# Tuning a minibinder against a peptidyl-prolyl isomerase

A histidine, followed directly by a proline and a leucine, marked one loop of the binding site, close to a strand rich in valines. The target was a peptidyl-prolyl cis-trans isomerase from Piscirickettsiaceae, possibly a single domain of it, and the binder was a 66-residue miniprotein with three helices. Every structure and binding outcome here came from computational prediction, not from measurement.

Target sequence: MTEQTTKKESDPTGELPRVTESSSLGIVFRLSLADGEEVEATQEDEIFRFEMGDGELFPALEQWLVGLELGTRAQLGLSPAQAFGEPDPSNVHRMPRSDFPESMALEAGFVVGLNTPSGDEVPATVLAVDDDVVTLDFNHPLAGKALNFDVTVVEIDGQAMTS

Starting binder: MSPAVVAYKARALTLLYRARRRDGRLTPRQERRRRRLRAFFRREGIAVVFPDASRLSPALRAFLAR

Co-folded model of the target and the binder:
């Protein structure tokens, strides 16, 4: 069961702004696996500032911010479908070891950054290295994982909570 | 330490190096994050590899272009 709990804080002087798909945001957050293991978090006194859609926060997490009021703390239990989706077996590729530079150290658990011809870099996780074969996983590492996303919206479009 | 968290952090570091190559530099926030990620991998003894695409075989390059 996925349940969202929101602890509301409001400015008594009037209506507060809400997050939209084009907002500039400041947030404080903690992202963890379902068992509580931290994936990433803002540091003490840090505010993570970004523009919706600019790529700094994954779209999978951004969608859950839309509609939150300034000052809201949301504690979200996200299923894989609500987060990074399920891993797709078609994103796992077995490649000859000879396709990689001989000097490259490859071991299970390593991440390699593979450039496309267009110059984009595509990360992949090495799942296995057997004799002459390297198995690469191009899925997002959090695919298939349920997550806890604890986020507080502290700034919207330059406006912070005031008395 | 779960393998998923390790892979997430390694992916994050890979993407920061891509951003630095593209932009010539990182922002101060990105640089702090890069340093934290590098410290993590140093403590864990985990190598993160960044191959030059120009040195990959034609077959692998063709796959990555799809």
């Amino acid at each position: 069961m996925t349940e969202q709990t929101t602890k509301k804080e409001s400015d008594p002087t009037g209506e507060l702004p809400r997050v939209t798909e084009s907002s500039s945001l400041g947030i404080v957050f903690r992202l963890s696996l379902a068992d509580g293991e931290e994936v990433e978090a803002t540091q003490e006194d840090e505010i993570f500032r970004f523009e919706m859609g600019d790529g700094e926060l994954f779209p999978a997490l951004e969608q859950w911010l839309v509609g939150l009021e300034l000052g809201t703390r949301a504690q979200l239990g996200l299923s894989p479908a609500q987060a990074f989706g399920e891993p797709d077996p078609s994103n796992v590729h077995r490649m000859p070891r000879s396709d990689f530079p001989e000097s490259m150290a490859l071991e299970a658990g390593f991440v390699v950054g593979l450039n496309t011809p267009s110059g984009d870099e595509v990360p992949a996780t090495v799942l296995a290295v057997d004799d002459d074969v390297v198995t690469l996983d191009f899925n997002h590492p959090l695919a298939g994982k349920a997550l806890n996303f604890d986020v507080t919206v502290v700034e919207i479009d330059g406006q912070a909570m005031t008395s | 330490m779960s393998p998923a968290v390790v892979a997430y952090k390694a992916r994050a570091l890979t993407l920061l190096y891509r951003a630095r190559r593209r932009d010539g530099r990182l922002t101060p926030r990105q640089e702090r994050r890069r340093r934290r990620l590098r410290a993590f991998f140093r403590r864990e003894g985990i190598a993160v590899v960044f191959p030059d695409a120009s040195r990959l075989s034609p077959a692998l390059r063709a796959f990555l272009a799809r």

Each candidate was built on the best design so far, called the template, and compared with it.

## 1. Ser2→Tyr/Ala7→Arg

The binder's Ser2 hydrogen-bonded to target Glu37, and Ala7, in the first helix, rested on target Pro141. The candidate scored level with the template and was not kept. Tyr2 gave up the hydrogen bonds and lay against target Gly109, while Arg7 touched target Pro141 and Thr125. Gains and losses may have cancelled.

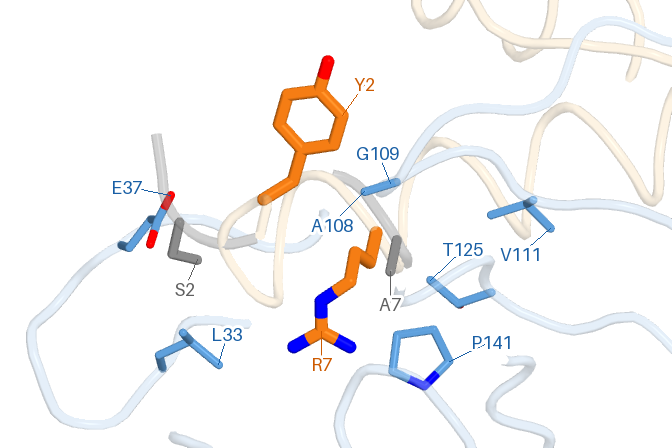
Ser2→Tyr/Ala7→Arg near target Glu37, Gly109, Thr125 and Pro141, with old side chains gray, new ones orange and target residues blue. The close-ups each come from a single predicted structure, whose polar contacts are dashed; the text follows the consensus of the predictions, so the two can differ.

## 2. Leu15→Ala

Leu15, in the binder's first helix, packed against target Pro123. This candidate came out behind in the prediction and was dropped. The model could not place it reliably, but alanine was probably too short to cover the nonpolar proline ring.

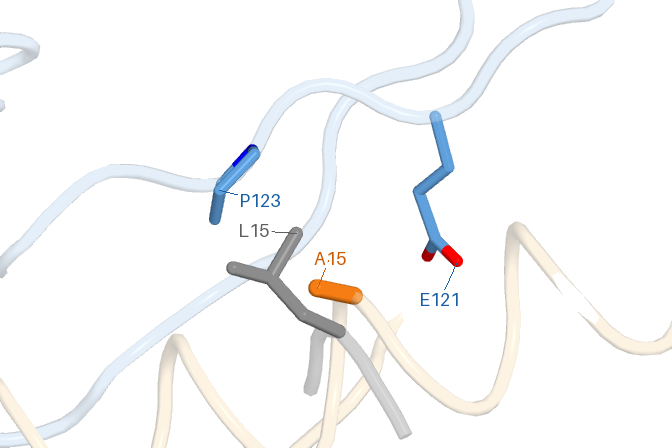
Leu15→Ala beside target Glu121 and Pro123.

## 3. Val5→Ile/Phe63→His

Binder Val5 touched target Leu33, Glu37 and Val39, while Phe63, in the third helix, met target His93 and Phe138. The prediction was about even, so the template stayed. Ile5 kept the same neighbours, but the more polar His63 made no lasting contact. Elsewhere, binder Tyr8 reached target Phe58, and binder Ser2 lost a hydrogen bond. Neither change could be judged separately.

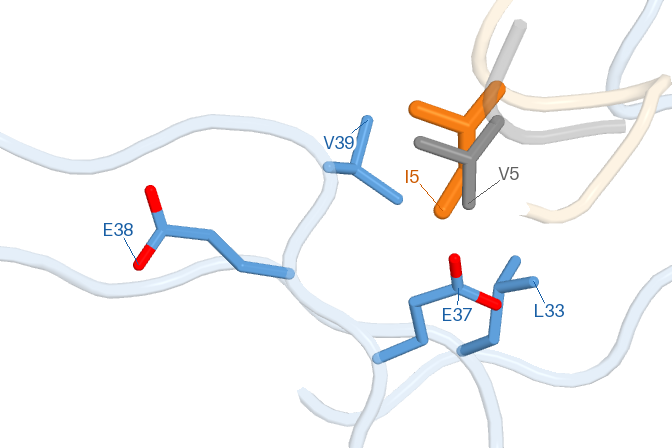
Val5→Ile beside target Leu33, Glu37 and Val39.

## 4. Ala4→Leu

Ala4, early in the binder's first helix, only grazed target Pro141, Leu142 and Lys145. Leucine scored below the template and was discarded. No dependable binding arrangement emerged, perhaps because the gap was too narrow for a larger side chain.

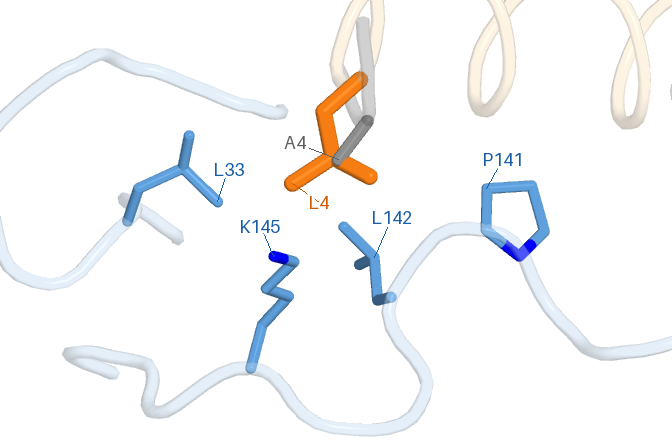
Ala4→Leu near target Pro141, Leu142 and Lys145.

## 5. Arg18→Ser

From the binder's first helix, Arg18 lay against target Glu121 and hydrogen-bonded to its backbone. Shortening it made no real difference to the prediction, and arginine remained. Ser18 still touched Glu121 without the hydrogen bond, suggesting that the bond contributed little.

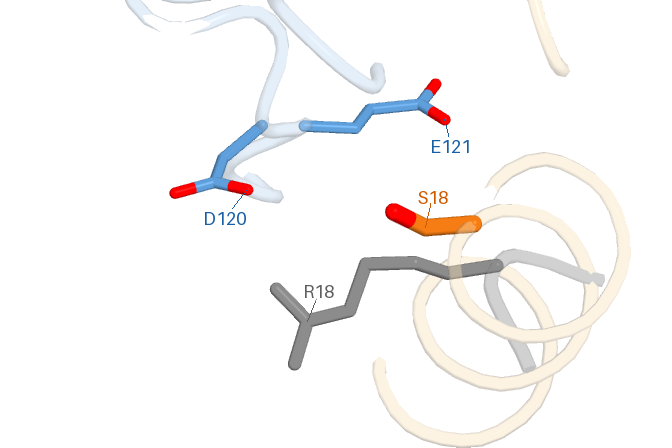
Arg18→Ser beside target Asp120 and Glu121.

## 6. Ala59→Leu

Ala59, in the binder's third helix, had no consistent contact with the target. The candidate scored on a par with the template and was set aside. Leu59 found no steady partner either, so its extra nonpolar surface apparently went unused.

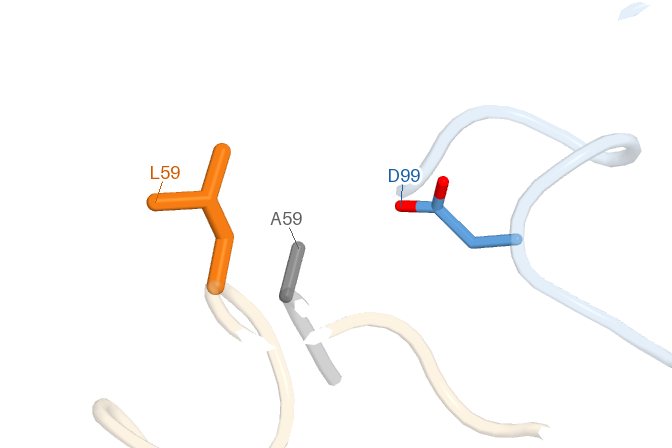
Ala59→Leu with target Asp99.

## 7. Ala47→Pro

Ala47 sat in the loop between the binder's second and third helices, against target Phe110. Proline came out ahead in the prediction, and this candidate became the template. Pro47 touched the same residue, so no new partner explained the gain. Its ring may have fitted the aromatic face better, or stiffened the loop in a useful shape.

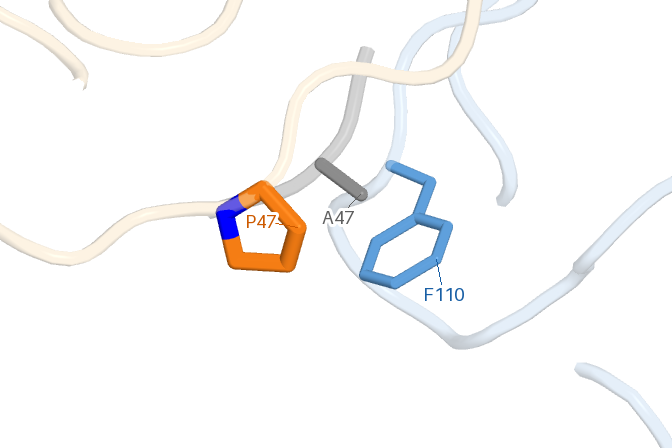
Ala47→Pro against target Phe110.

## 8. Ala7→Trp/Ala53→Thr

Binder Ala7 contacted target Pro141, and Ala53, in the long loop, contacted target Leu114. The pair scored far below the template and was rejected, with no trustworthy placement on the target. A rigid tryptophan might have clashed where the flexible arginine had been tolerated, but branched threonine could also have disturbed the loop. The blame could not be divided.

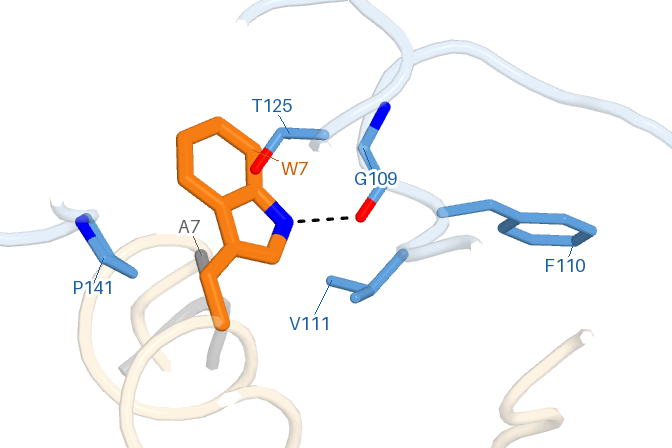
Ala7→Trp near target Val111, Thr125 and Pro141.

## 9. Tyr8→Glu

In the binder's first helix, Tyr8 packed among target Val39, Glu40, Phe58, His140 and Leu142, and hydrogen-bonded to Glu40. The prediction put this candidate far behind, and tyrosine stayed. The model settled on no reliable complex. Glutamate removed a ring from a largely nonpolar pocket and would have brought a negative charge near Glu40, both plausible penalties.

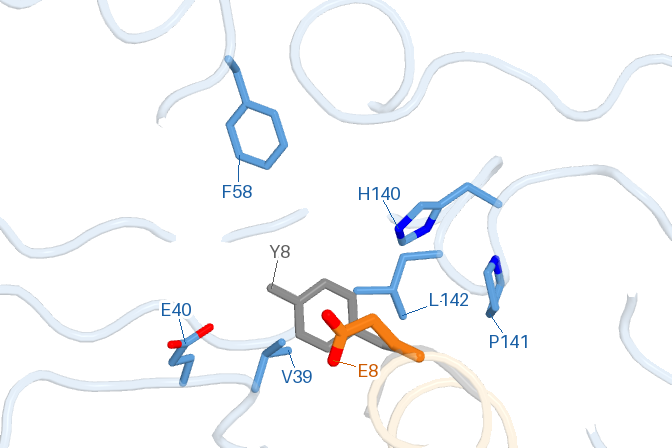
Tyr8→Glu among target Val39, Glu40, Phe58, His140 and Leu142.

## 10. Arg33→Trp

Arg33, on the binder's second helix, formed a salt bridge with target Glu40. With tryptophan there, the design scored below the template and was not retained. Trp33 had no stable target contact, the binder shifted position, and its Arg61 left target Pro117. The charge pair had probably helped to orient the binder.

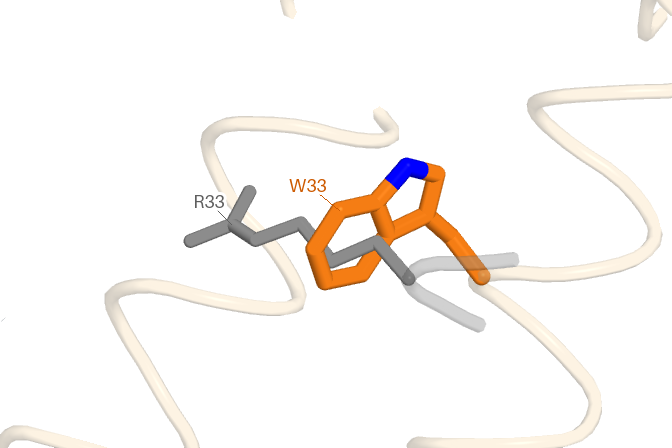
Arg33→Trp, with the old binder overlaid on the new pose and no target residue close enough to draw.

## 11. Thr14→Ile

The binder's Thr14, in the first helix, touched target Pro123. Isoleucine scored above the template and was carried forward. Ile14 kept that contact and extended to target Val112 and Gly113. Binder Arg11 also gained a hydrogen bond to target His140, and binder Phe50 reached target Glu121. Exchanging a hydroxyl for more hydrocarbon likely suited this nonpolar stretch of strand.

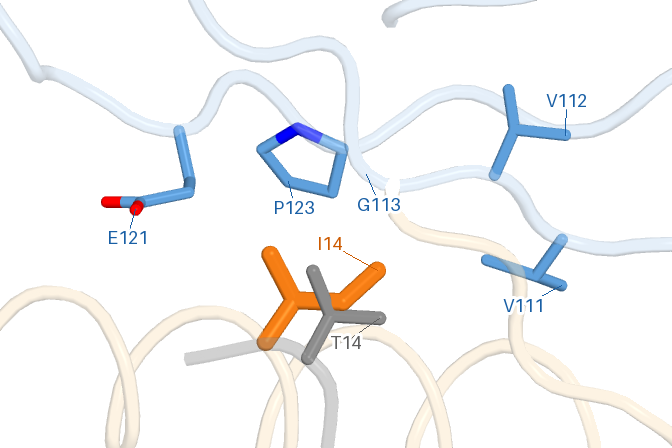
Thr14→Ile near target Val112, Gly113 and Pro123.

## 12. Tyr8→Met

In the new template, binder Tyr8 packed against target Val39, His140 and Leu142 and still hydrogen-bonded to Glu40. Methionine came out behind in the prediction and was dropped. Met8 preserved the packing partners but lost the hydrogen bond, and binder Phe50 slipped off target Glu121. Nonpolar character alone seemed insufficient without tyrosine's ring and hydroxyl.

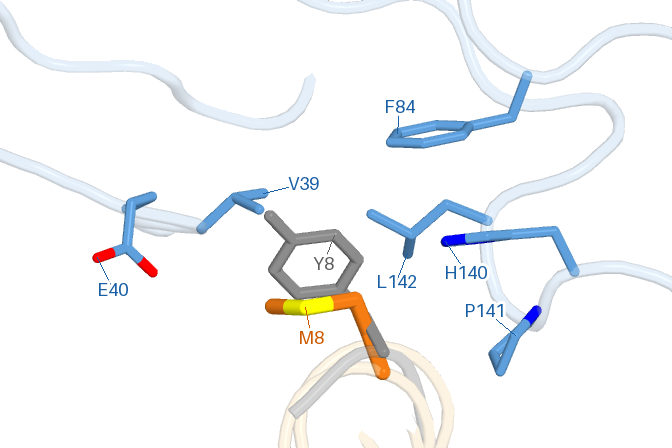
Tyr8→Met among target Val39, Glu40, His140 and Leu142.

## 13. Tyr8→Glu

The same binder tyrosine, with its pocket contacts and its bond to target Glu40, was again exchanged for glutamate, now with Ile14 present. The result scored below the template, which stood. This time the complex could be modelled: Glu8 touched target His140 and Leu142 but neither Val39 nor Glu40. As with methionine, the missing ring and hydrogen bond were the likely cost.

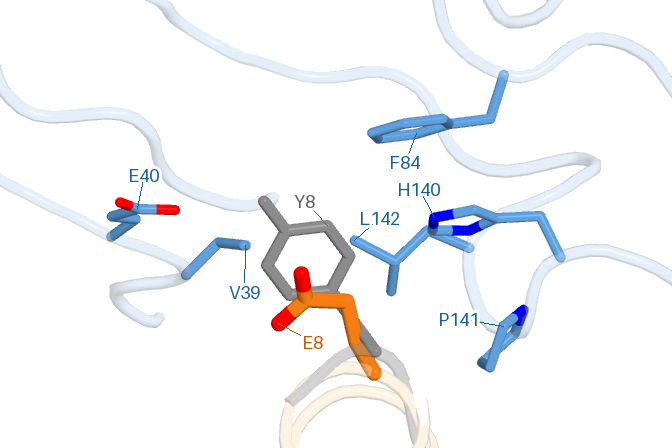
Tyr8→Glu near target Val39, Glu40, His140 and Leu142.

## 14. Arg29→Val

Arg29, in the binder's second helix, packed on target Phe48, hydrogen-bonded to the backbone of target Arg49 and formed a salt bridge with target Glu56. The two designs scored about alike, so arginine was retained. Val29 touched Phe48 and Arg49, while neighbouring binder Gln30 hydrogen-bonded to Glu56, possibly compensating for the lost salt bridge.

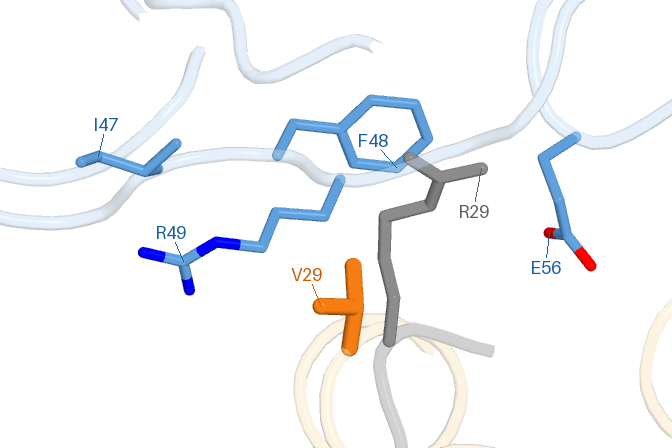
Arg29→Val beside target Phe48, Arg49 and Glu56.

## 15. Pro51→Val

Pro51, in the binder's long loop, lay against target Met104 and Leu114. This change came out ahead in the prediction and entered the template. Val51 added packing on target Phe100 and made backbone hydrogen bonds with target Gly113 and Asn115, although binder Val49 lost its backbone bond to target Val111. Proline lacks a backbone NH, so replacing it probably let the loop pair more fully with the target's strand.

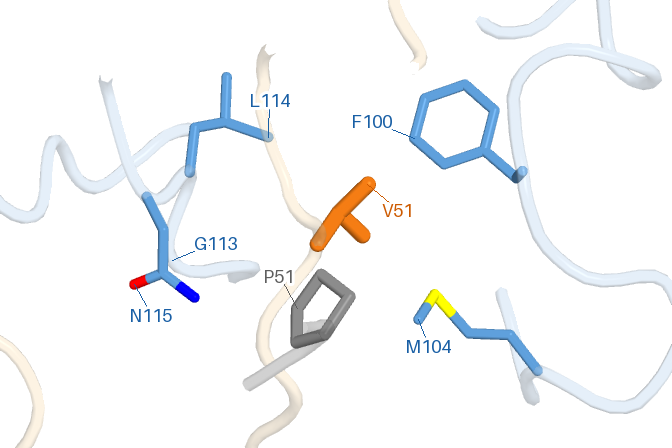
Pro51→Val near target Phe100, Met104, Gly113, Leu114 and Asn115.

## 16. Arg18→Ser

Binder Arg18 now touched target Asp120 as well as Glu121, whose backbone it hydrogen-bonded. Serine again left the prediction essentially unchanged and was not adopted. Ser18 lost Asp120 but kept both the packing and the hydrogen bond with Glu121. A long, charged side chain appeared unnecessary here.

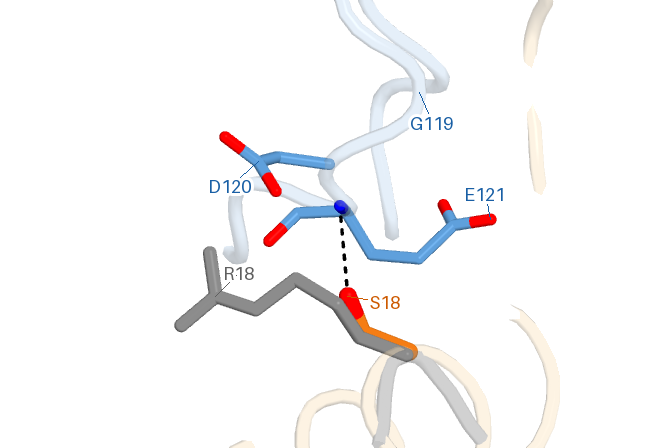
Arg18→Ser beside target Gly119, Asp120 and Glu121.

## 17. Val49→Gly/Leu60→Met

The binder's loop residue Val49 packed on target Met104 and Val112 and shared a backbone hydrogen bond with Gly113. Binder Leu60, in the third helix, contacted target His93, Met95 and Phe138. Together the changes scored above the template and were kept. Gly49 retained only the backbone bond, while Met60 added target Leu114. Binder Ala53 also reached target Thr116 and Pro117, and binder Arg55 reached target Pro101. Glycine may have let the loop settle, or flexible methionine may have filled its pocket better, but neither was tested alone.

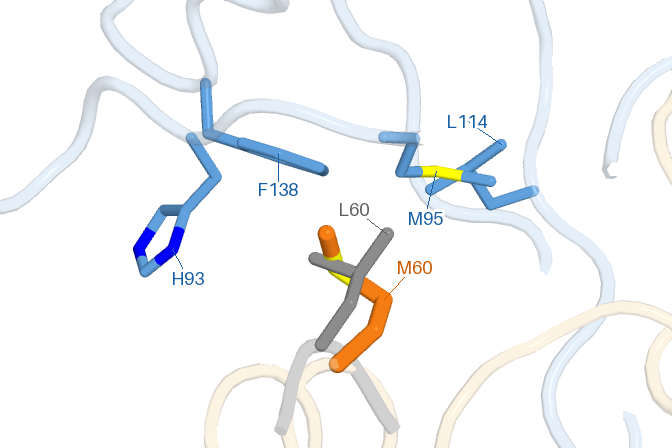
Leu60→Met among target His93, Met95, Leu114 and Phe138.

## The final design

The last template was the best overall and came out far ahead of the start in the prediction, with a confidently modelled interface. It carried Thr14→Ile/Ala47→Pro/Val49→Gly/Pro51→Val/Leu60→Met.

Final binder: MSPAVVAYKARALILLYRARRRDGRLTPRQERRRRRLRAFFRREGIPVGFVDASRLSPAMRAFLAR

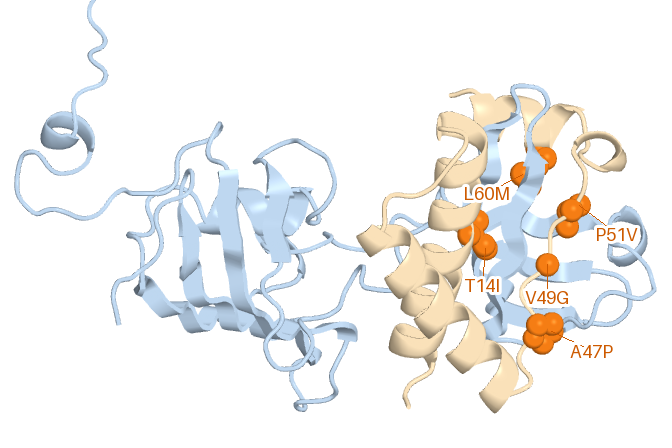
The final complex, with the target pale blue, the binder pale orange and side chains that differ from the start as orange spheres.

## What this target wants

On the binder's first helix, the predictions favored tyrosine at position 8, packed among target Val39, His140 and Leu142 and hydrogen-bonded to Glu40. They also favored sizeable aliphatic side chains at 14 and 15, covering target Pro123. On the second helix, Arg33 was worth keeping opposite Glu40, whereas the arginines at 18 and 29 could be replaced with little predicted effect.

In the binder's long loop, the model preferred proline at 47 against target Phe110, and valine at 51, with its backbone free to pair with target Gly113 and Asn115. Gly49 and Met60, the latter near target Met95, Leu114 and Phe138, were supported only as a pair.

The predictions argued against glutamate or methionine at binder position 8, leucine at 4, alanine at 15, tryptophan at 33, and Trp7 combined with Thr53. Overall, they favored close nonpolar fit and backbone pairing along the target's strand over simply adding bulk.